A phenylalanine sits in the thick of this binding site, on a helix rich in acidic residues, with strands and an acidic loop nearby. It belongs to a RING-type domain-containing protein from Bacteroidota, our target, and the binder is a nanobody. Nothing here was measured in a lab: the structures and the effects on binding are all computational predictions.

Target sequence: MSQKFVECGQHGKQEMALICTHLAHSVSGDTPLGFHEHDEGDMGRPDAWCDQCNMVLDKAETEDELDEWFTSCDHKIVCVNCWDEVKIQNINTSDE

Starting nanobody: QVQLQESGGGLVQAGGSLRLSCAASGNISSIYEMGWYRQAPGKERELVASIYIDYNTKYADSVKGRFTISRDNAKNTVYLQMNSLKPEDTAVYYCAAERRRYSKSEYYAVKSEKYWGQGTQVTVSS

Residues are numbered sequentially along each chain, with no antibody scheme. The phenylalanine is target F70, and at the start it touches all three of the nanobody's binding loops, CDR1, CDR2 and CDR3. Each candidate edits the current lead, the best design so far, and is compared with it.

## Candidate 1: R101->T

Relative to the starting design, R101->T seems to leave complex formation unaffected. The CDR3 arginine forms a salt bridge with target E63, whereas threonine finds no lasting partner. That bridge looks dispensable, perhaps because water competes well for surface charges. The starting design remains the lead.

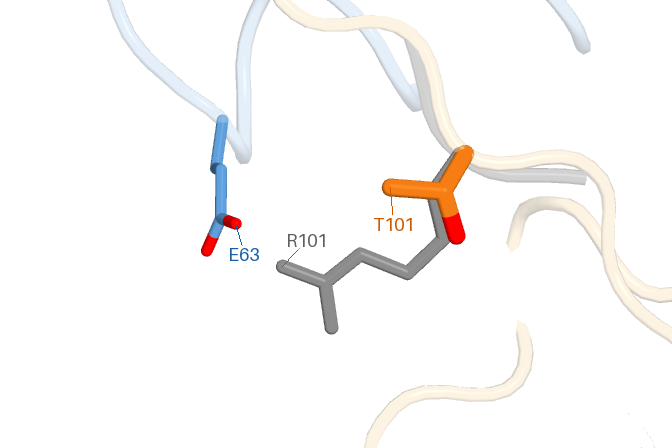
R101->T beside target E63, with the old side chain in gray, the new one in orange and target residues in blue. The close-ups each come from a single predicted structure, whose polar contacts are dashed; only those that persist from model to model count as bonds in the text.

## Candidate 2: S30->E/Y102->W

The S30->E/Y102->W variant is probably a far weaker binder, and it is dropped. In the lead, CDR1's S30 hydrogen-bonds to target D67 and touches F70. CDR3's Y102 nestles against target D47, W49, L66, W69 and F70, with a hydrogen bond to D47.

The variant cannot be placed reliably on the target, so there are no new contacts to read. Glutamate might repel D67, or tryptophan might be too bulky, but the pair doesn't separate these possibilities.

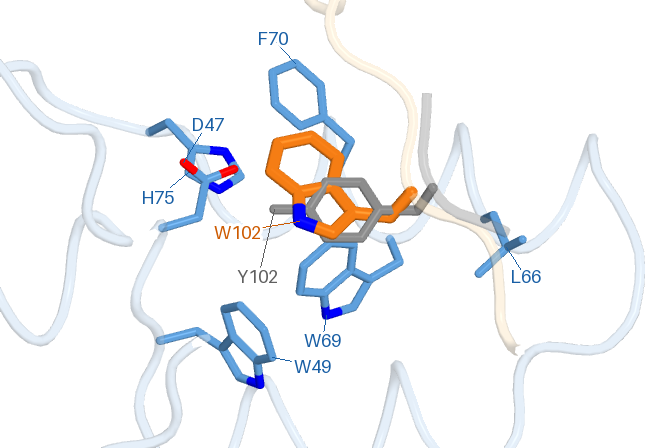
Y102->W with target D47, W49, L66, W69, F70 and H75.

## Candidate 3: N27->R

Here's my read on N27->R: probably a gain in affinity. The CDR1 asparagine offers one hydrogen bond, to target D67. Arginine forms salt bridges with E63, D64 and D67, lies against E63 and hydrogen-bonds to its backbone. A long, positive side chain seems well suited to this cluster of acids. This becomes the current lead.

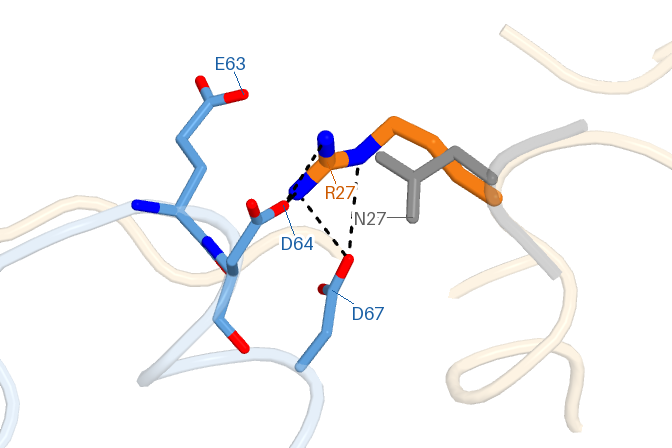
N27->R with target E63, D64 and D67.

## Candidate 4: R27->F/R99->K

Applied to the current lead, R27->F/R99->K is predicted to be detrimental to binding. Phenylalanine at 27 rests on target D64 but gives up all the arginine's salt bridges. In CDR3, lysine at 99 preserves the bridge to D67. The lost charge at 27 is the likelier culprit, although neither edit is tested alone. Both arginines stay.

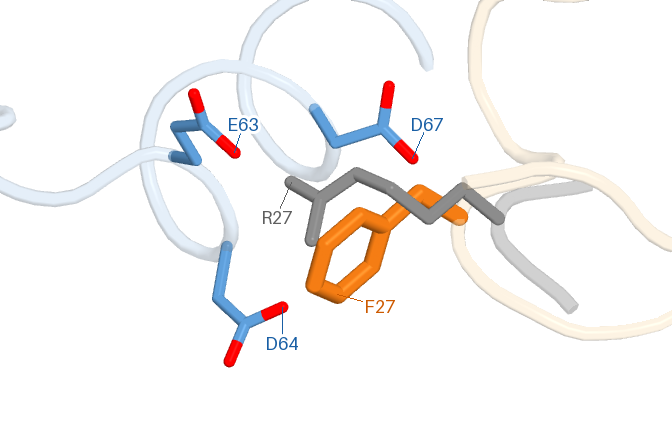
R27->F with target E63, D64 and D67.

## Candidate 5: Y108->I

With Y108->I, predicted binding improves. The CDR3 tyrosine leans on target H38 and L57. Isoleucine keeps the H38 contact, and its backbone now hydrogen-bonds with the backbones of D39 and E40. Next door, binder Y107 settles against E40.

Isoleucine's side chain cannot make hydrogen bonds, so its contribution is presumably shape: a smaller, branched residue may let the two loops line up. The edit joins the lead.

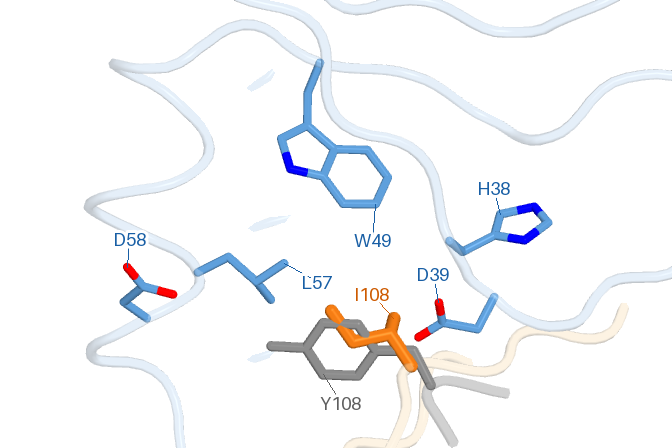
Y108->I with target H38, D39, W49, L57 and D58.

## Candidate 6: V110->A

The V110->A variant is thought to leave the nanobody just as able to bind. Both residues at this CDR3 position touch target H38 and make a backbone-to-backbone hydrogen bond with E40, so valine's extra methyl groups appear to add little. The lead keeps its valine.

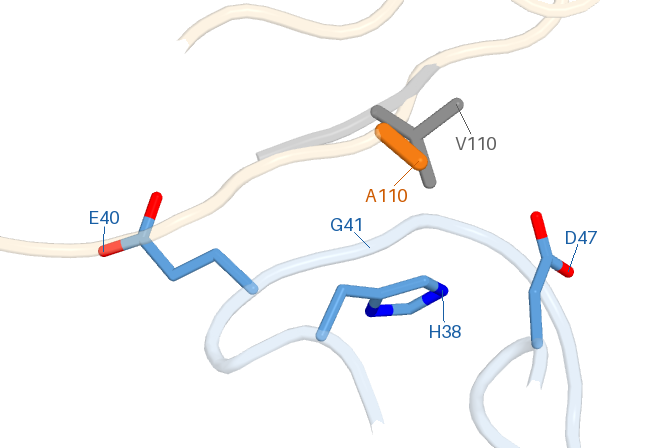
V110->A with target H38, E40, G41 and D47.

## Candidate 7: K58->L/V110->A

Relative to the current lead, K58->L/V110->A seems to favor complex formation. In CDR2, K58 only grazes target F5, while leucine packs against that ring. Nearby, binder Y52 gains a hydrogen bond to the F5 backbone, and binder Y32 picks up target M16 in place of M43. A110 keeps the valine's contacts.

Since V110->A alone made no apparent difference to this same lead, the credit probably goes to leucine, a natural nonpolar partner for an aromatic ring. Both edits are carried forward.

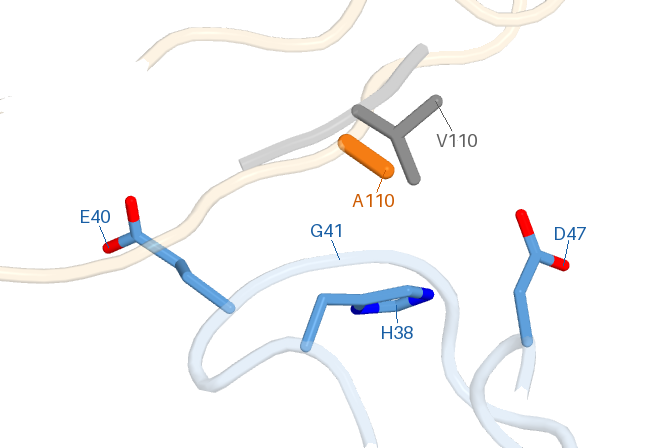
V110->A, one edit of the pair, with target H38, E40, G41 and D47.

## Candidate 8: I53->R

Versus the current lead, the I53->R variant is probably the weaker binder. The CDR2 isoleucine sits against target H75. Arginine loses that contact, merely brushes T71 and finds no salt bridge. Even on an acidic target, a positive charge seems a poor trade for packing when it has no partner. I53 stays.

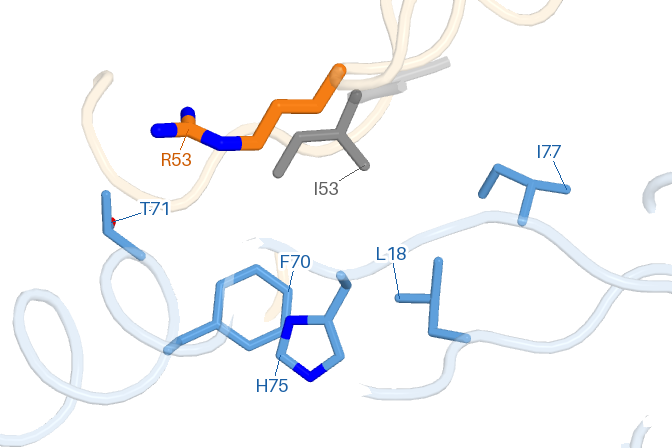
I53->R with target L18, F70, T71, H75 and I77.

## Candidate 9: E98->I/Y107->F

My read on E98->I/Y107->F: probably a loss in affinity. Both edits are in CDR3. E98 forms a salt bridge with target K4, which isoleucine hardly reaches. Y107 lies against target D39 and E40, and phenylalanine retains only D39. CDR2 also loses contacts with F5 and H75. Each edit removes a polar group near charged target residues, so either could be responsible, and neither is kept.

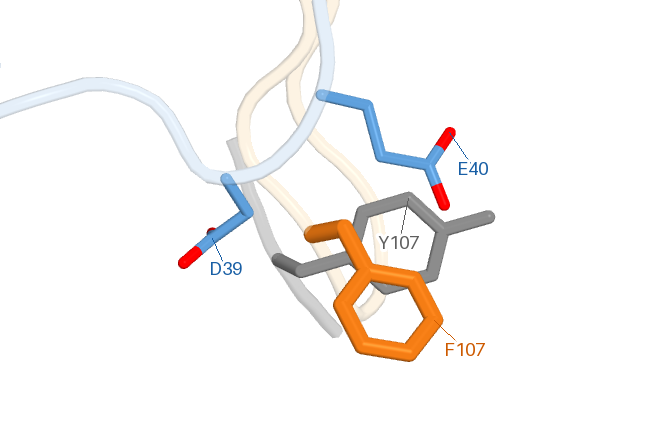
Y107->F with target D39 and E40.

## Candidate 10: E33->D

E33->D is predicted to be neutral for binding. The shorter acid in CDR1 still forms a salt bridge with target K4, and also packs against it. With the charge preserved, there seems to be some freedom in length. The lead is unchanged.

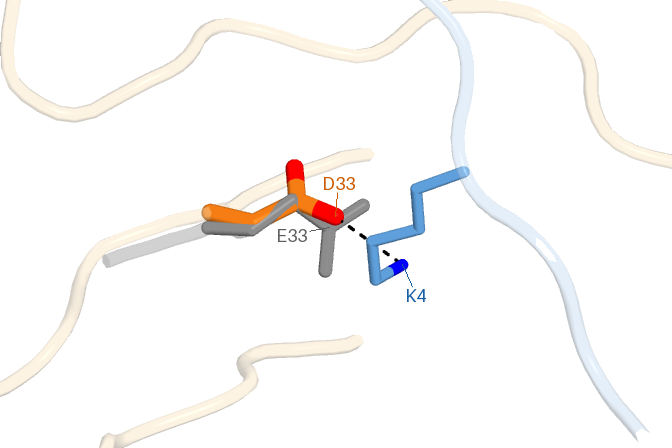
E33->D with target K4.

## Candidate 11: A109->D

With A109->D, modelled binding holds steady. This CDR3 alanine scarcely meets target E40, while aspartate rests against it. Two neighboring acids might be expected to repel, and the contacts don't explain why no penalty shows. The lead keeps A109.

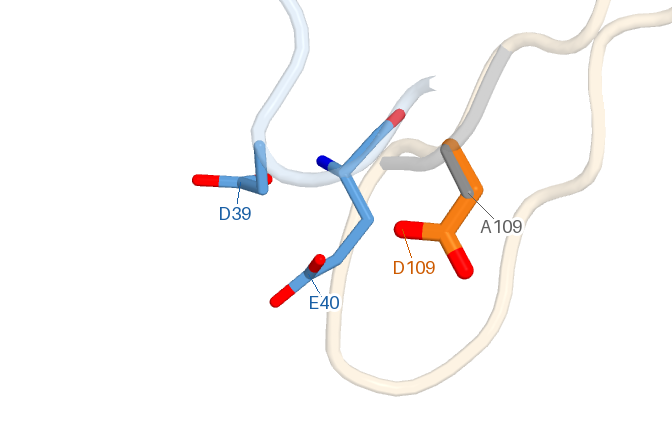
A109->D with target D39 and E40.

## Candidate 12: S29->F/I108->Y

The S29->F/I108->Y variant is thought to leave the nanobody far less able to bind. In CDR1, S29 makes a backbone hydrogen bond to target T71, but phenylalanine holds no consistent contact, and binder Y32 loses target M16 and L18. Tyrosine at 108 keeps L57 while giving up H38 and the backbone bonds to D39 and E40.

Undoing the helpful edit at 108 plausibly explains part of the drop, and the disturbed CDR1 may add to it. Both edits are discarded.

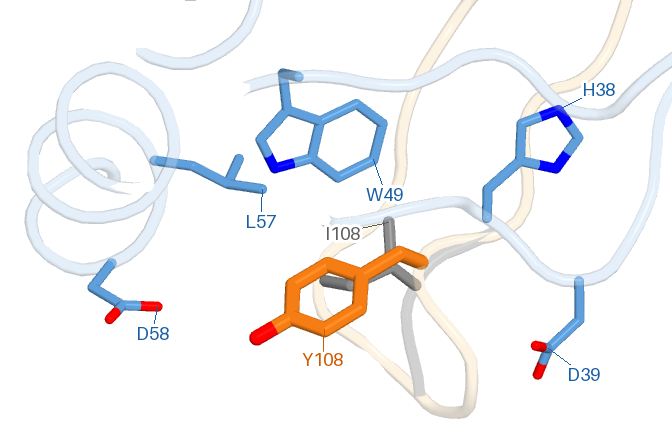
I108->Y with target H38, D39, W49, L57 and D58.

## Candidate 13: Y102->M

Relative to the current lead, Y102->M seems to strongly disfavor complex formation. Methionine still reaches target L66 and W69, but loses the tyrosine's contacts with H38, W49 and F70, along with its packing and hydrogen bond to D47.

Being hydrophobic is apparently not enough here. Tyrosine offers a flat ring for the aromatic neighbors and a hydroxyl for the acid, and a flexible methionine supplies neither. Y102 stays.

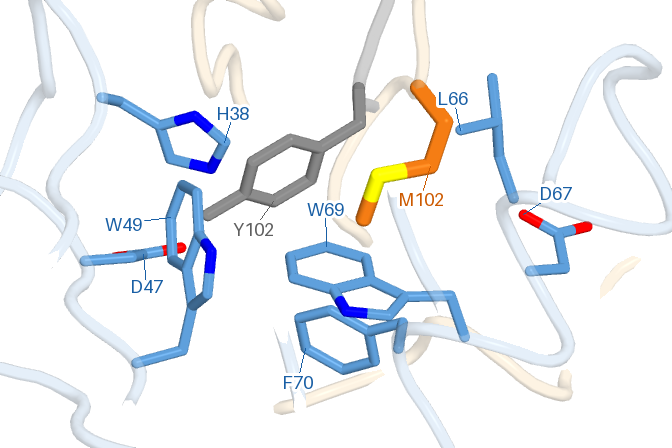
Y102->M with target H38, D47, W49, L66, D67, W69 and F70.

## Candidate 14: S30->K

The S30->K variant is probably a weaker binder than the current lead. Lysine keeps the serine's contact with target F70 and adds a salt bridge to D67. However, binder S29 trades its backbone bond to T71 for contacts with D67, and binder Y102 comes away from L66.

The larger residue may nudge its neighbors out of place, for a bridge to an acid that binder R27 and R99 already serve. The serine is retained.

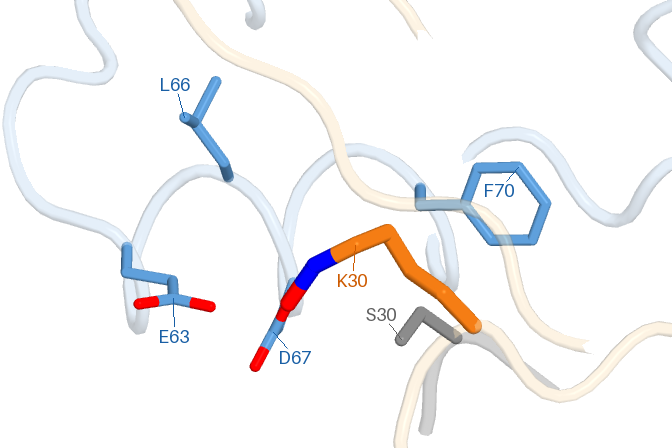
S30->K with target E63, L66, D67 and F70.

## Candidate 15: I108->V

Here's my read on I108->V: probably no real difference. In the lead, isoleucine touches both target H38 and L57, and so does valine. The backbone pairing with D39 survives, though the bond to E40 goes. This fits the idea that a compact, branched side chain suits the position. The lead keeps I108.

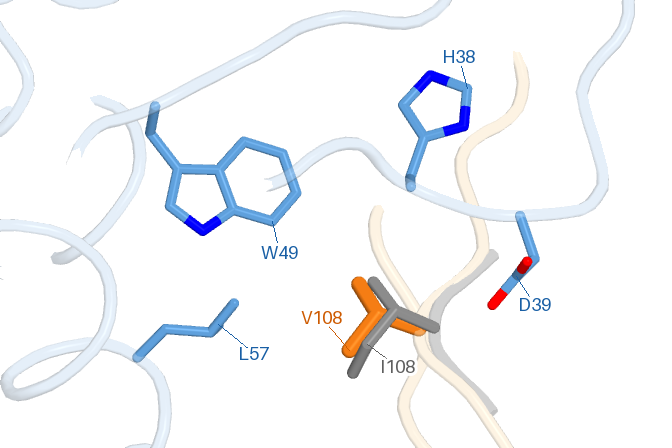
I108->V with target H38, D39, W49 and L57.

## Candidate 16: S29->K

Applied to this nanobody, S29->K is predicted to be neutral for binding. Lysine preserves the backbone hydrogen bond to target T71 and adds packing and a salt bridge with E68. Losses elsewhere, at target F5, M16 and L18, may offset that addition. Position 29 can apparently hold a long side chain, but the lead stays as it is.

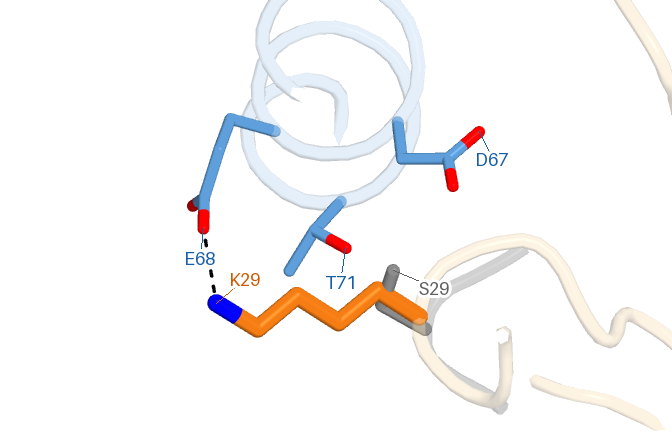
S29->K with target D67, E68 and T71.

## Candidate 17: N56->D/A110->G

With N56->D/A110->G, predicted binding stays about level. In CDR2, N56 only skims target V6 and I77, and aspartate just skims V6. Glycine at 110 loses alanine's packing on H38 and its backbone bond with E40. The contacts don't show why that loss is tolerated, and neither edit is adopted.

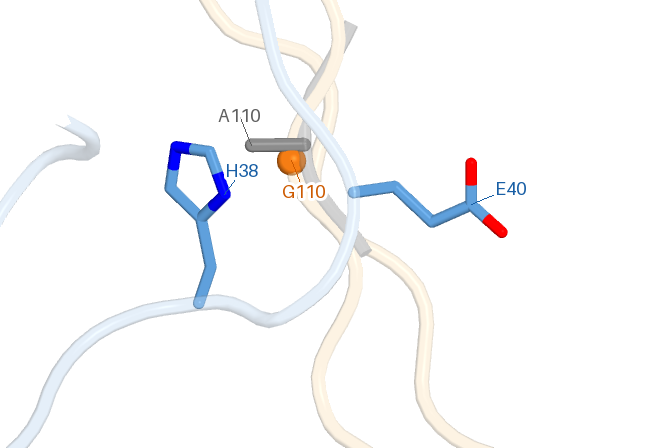
A110->G with target H38 and E40.

## Candidate 18: Y52->F/S112->N

The Y52->F/S112->N variant is thought to be less able to bind. In CDR2, Y52 touches target K4, F5, M16 and I77 and hydrogen-bonds to the F5 backbone. Phenylalanine keeps only M16 and I77, and binder L58 slips off F5 too. In CDR3, asparagine replaces the hydrogen bond from S112 to target D42 with packing and a backbone bond to the same residue.

The missing tyrosine hydroxyl is a reasonable suspect, but the pair leaves that unproven. The lead is unchanged.

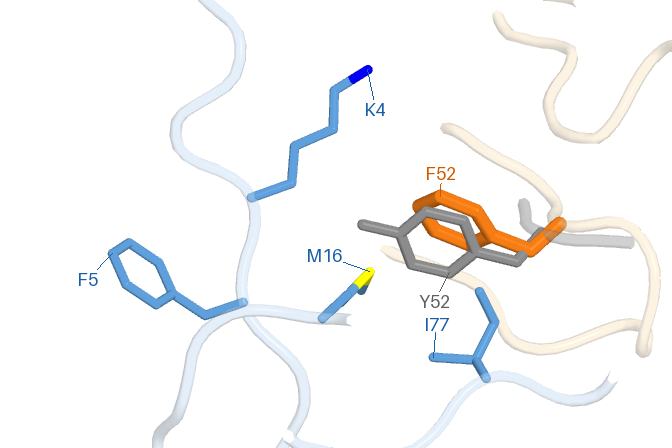
Y52->F with target K4, F5, M16 and I77.

## Candidate 19: Y32->G

Relative to the current lead, Y32->G seems to disfavor complex formation by a wide margin. The CDR1 tyrosine covers target M16 and L18, and glycine makes no stable contact. Binder Y52 also loses its bond to F5, L58 leaves F5 and R100 leaves L18. Removing the ring probably uncovers a hydrophobic patch, and glycine's flexibility may loosen the surrounding loops. Y32 stays.

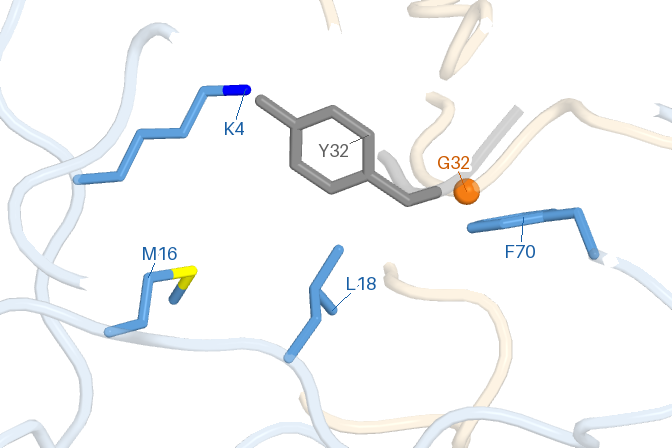
Y32->G with target K4, M16, L18 and F70.

## What this target wants

The best design is candidate 7, which carries N27->R/K58->L/Y108->I/V110->A. It is predicted to bind far better than the starting nanobody, with a confidently modelled interface.

Final nanobody: QVQLQESGGGLVQAGGSLRLSCAASGRISSIYEMGWYRQAPGKERELVASIYIDYNTLYADSVKGRFTISRDNAKNTVYLQMNSLKPEDTAVYYCAAERRRYSKSEYIAAKSEKYWGQGTQVTVSS

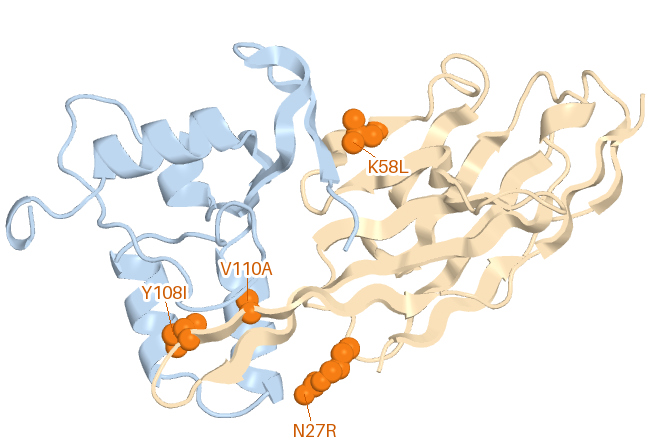
The whole final complex, with the target in pale blue, the binder in pale orange and side chains that differ from the start as orange spheres.

The predictions favor two tyrosines as anchors: binder Y102 among target D47, W49, L66, W69 and F70, and binder Y32 over target M16 and L18. Around them, they favor nonpolar packing from binder I53 on target H75 and binder L58 on target F5. Binder Y52 looks worth keeping too, though it was only changed as part of a pair.

Along the target's H38 to E40 loop, the preference is for isoleucine or valine at binder 108, with backbone pairing to the target. Binder positions 101, 109 and 110 appear more forgiving.

Charge is favored in particular places. Arginine at binder 27 reaches target E63, D64 and D67 at once, and either acid at binder 33 pairs with target K4, as does binder E98. An extra salt bridge is no guarantee of better predicted binding, as the lysines at 29 and 30 show. The predictions argue against stripping out the anchoring rings, putting tyrosine back at 108, replacing the small serine at 30 with a long charged residue, or trading the packing at 53 for a charge with no partner.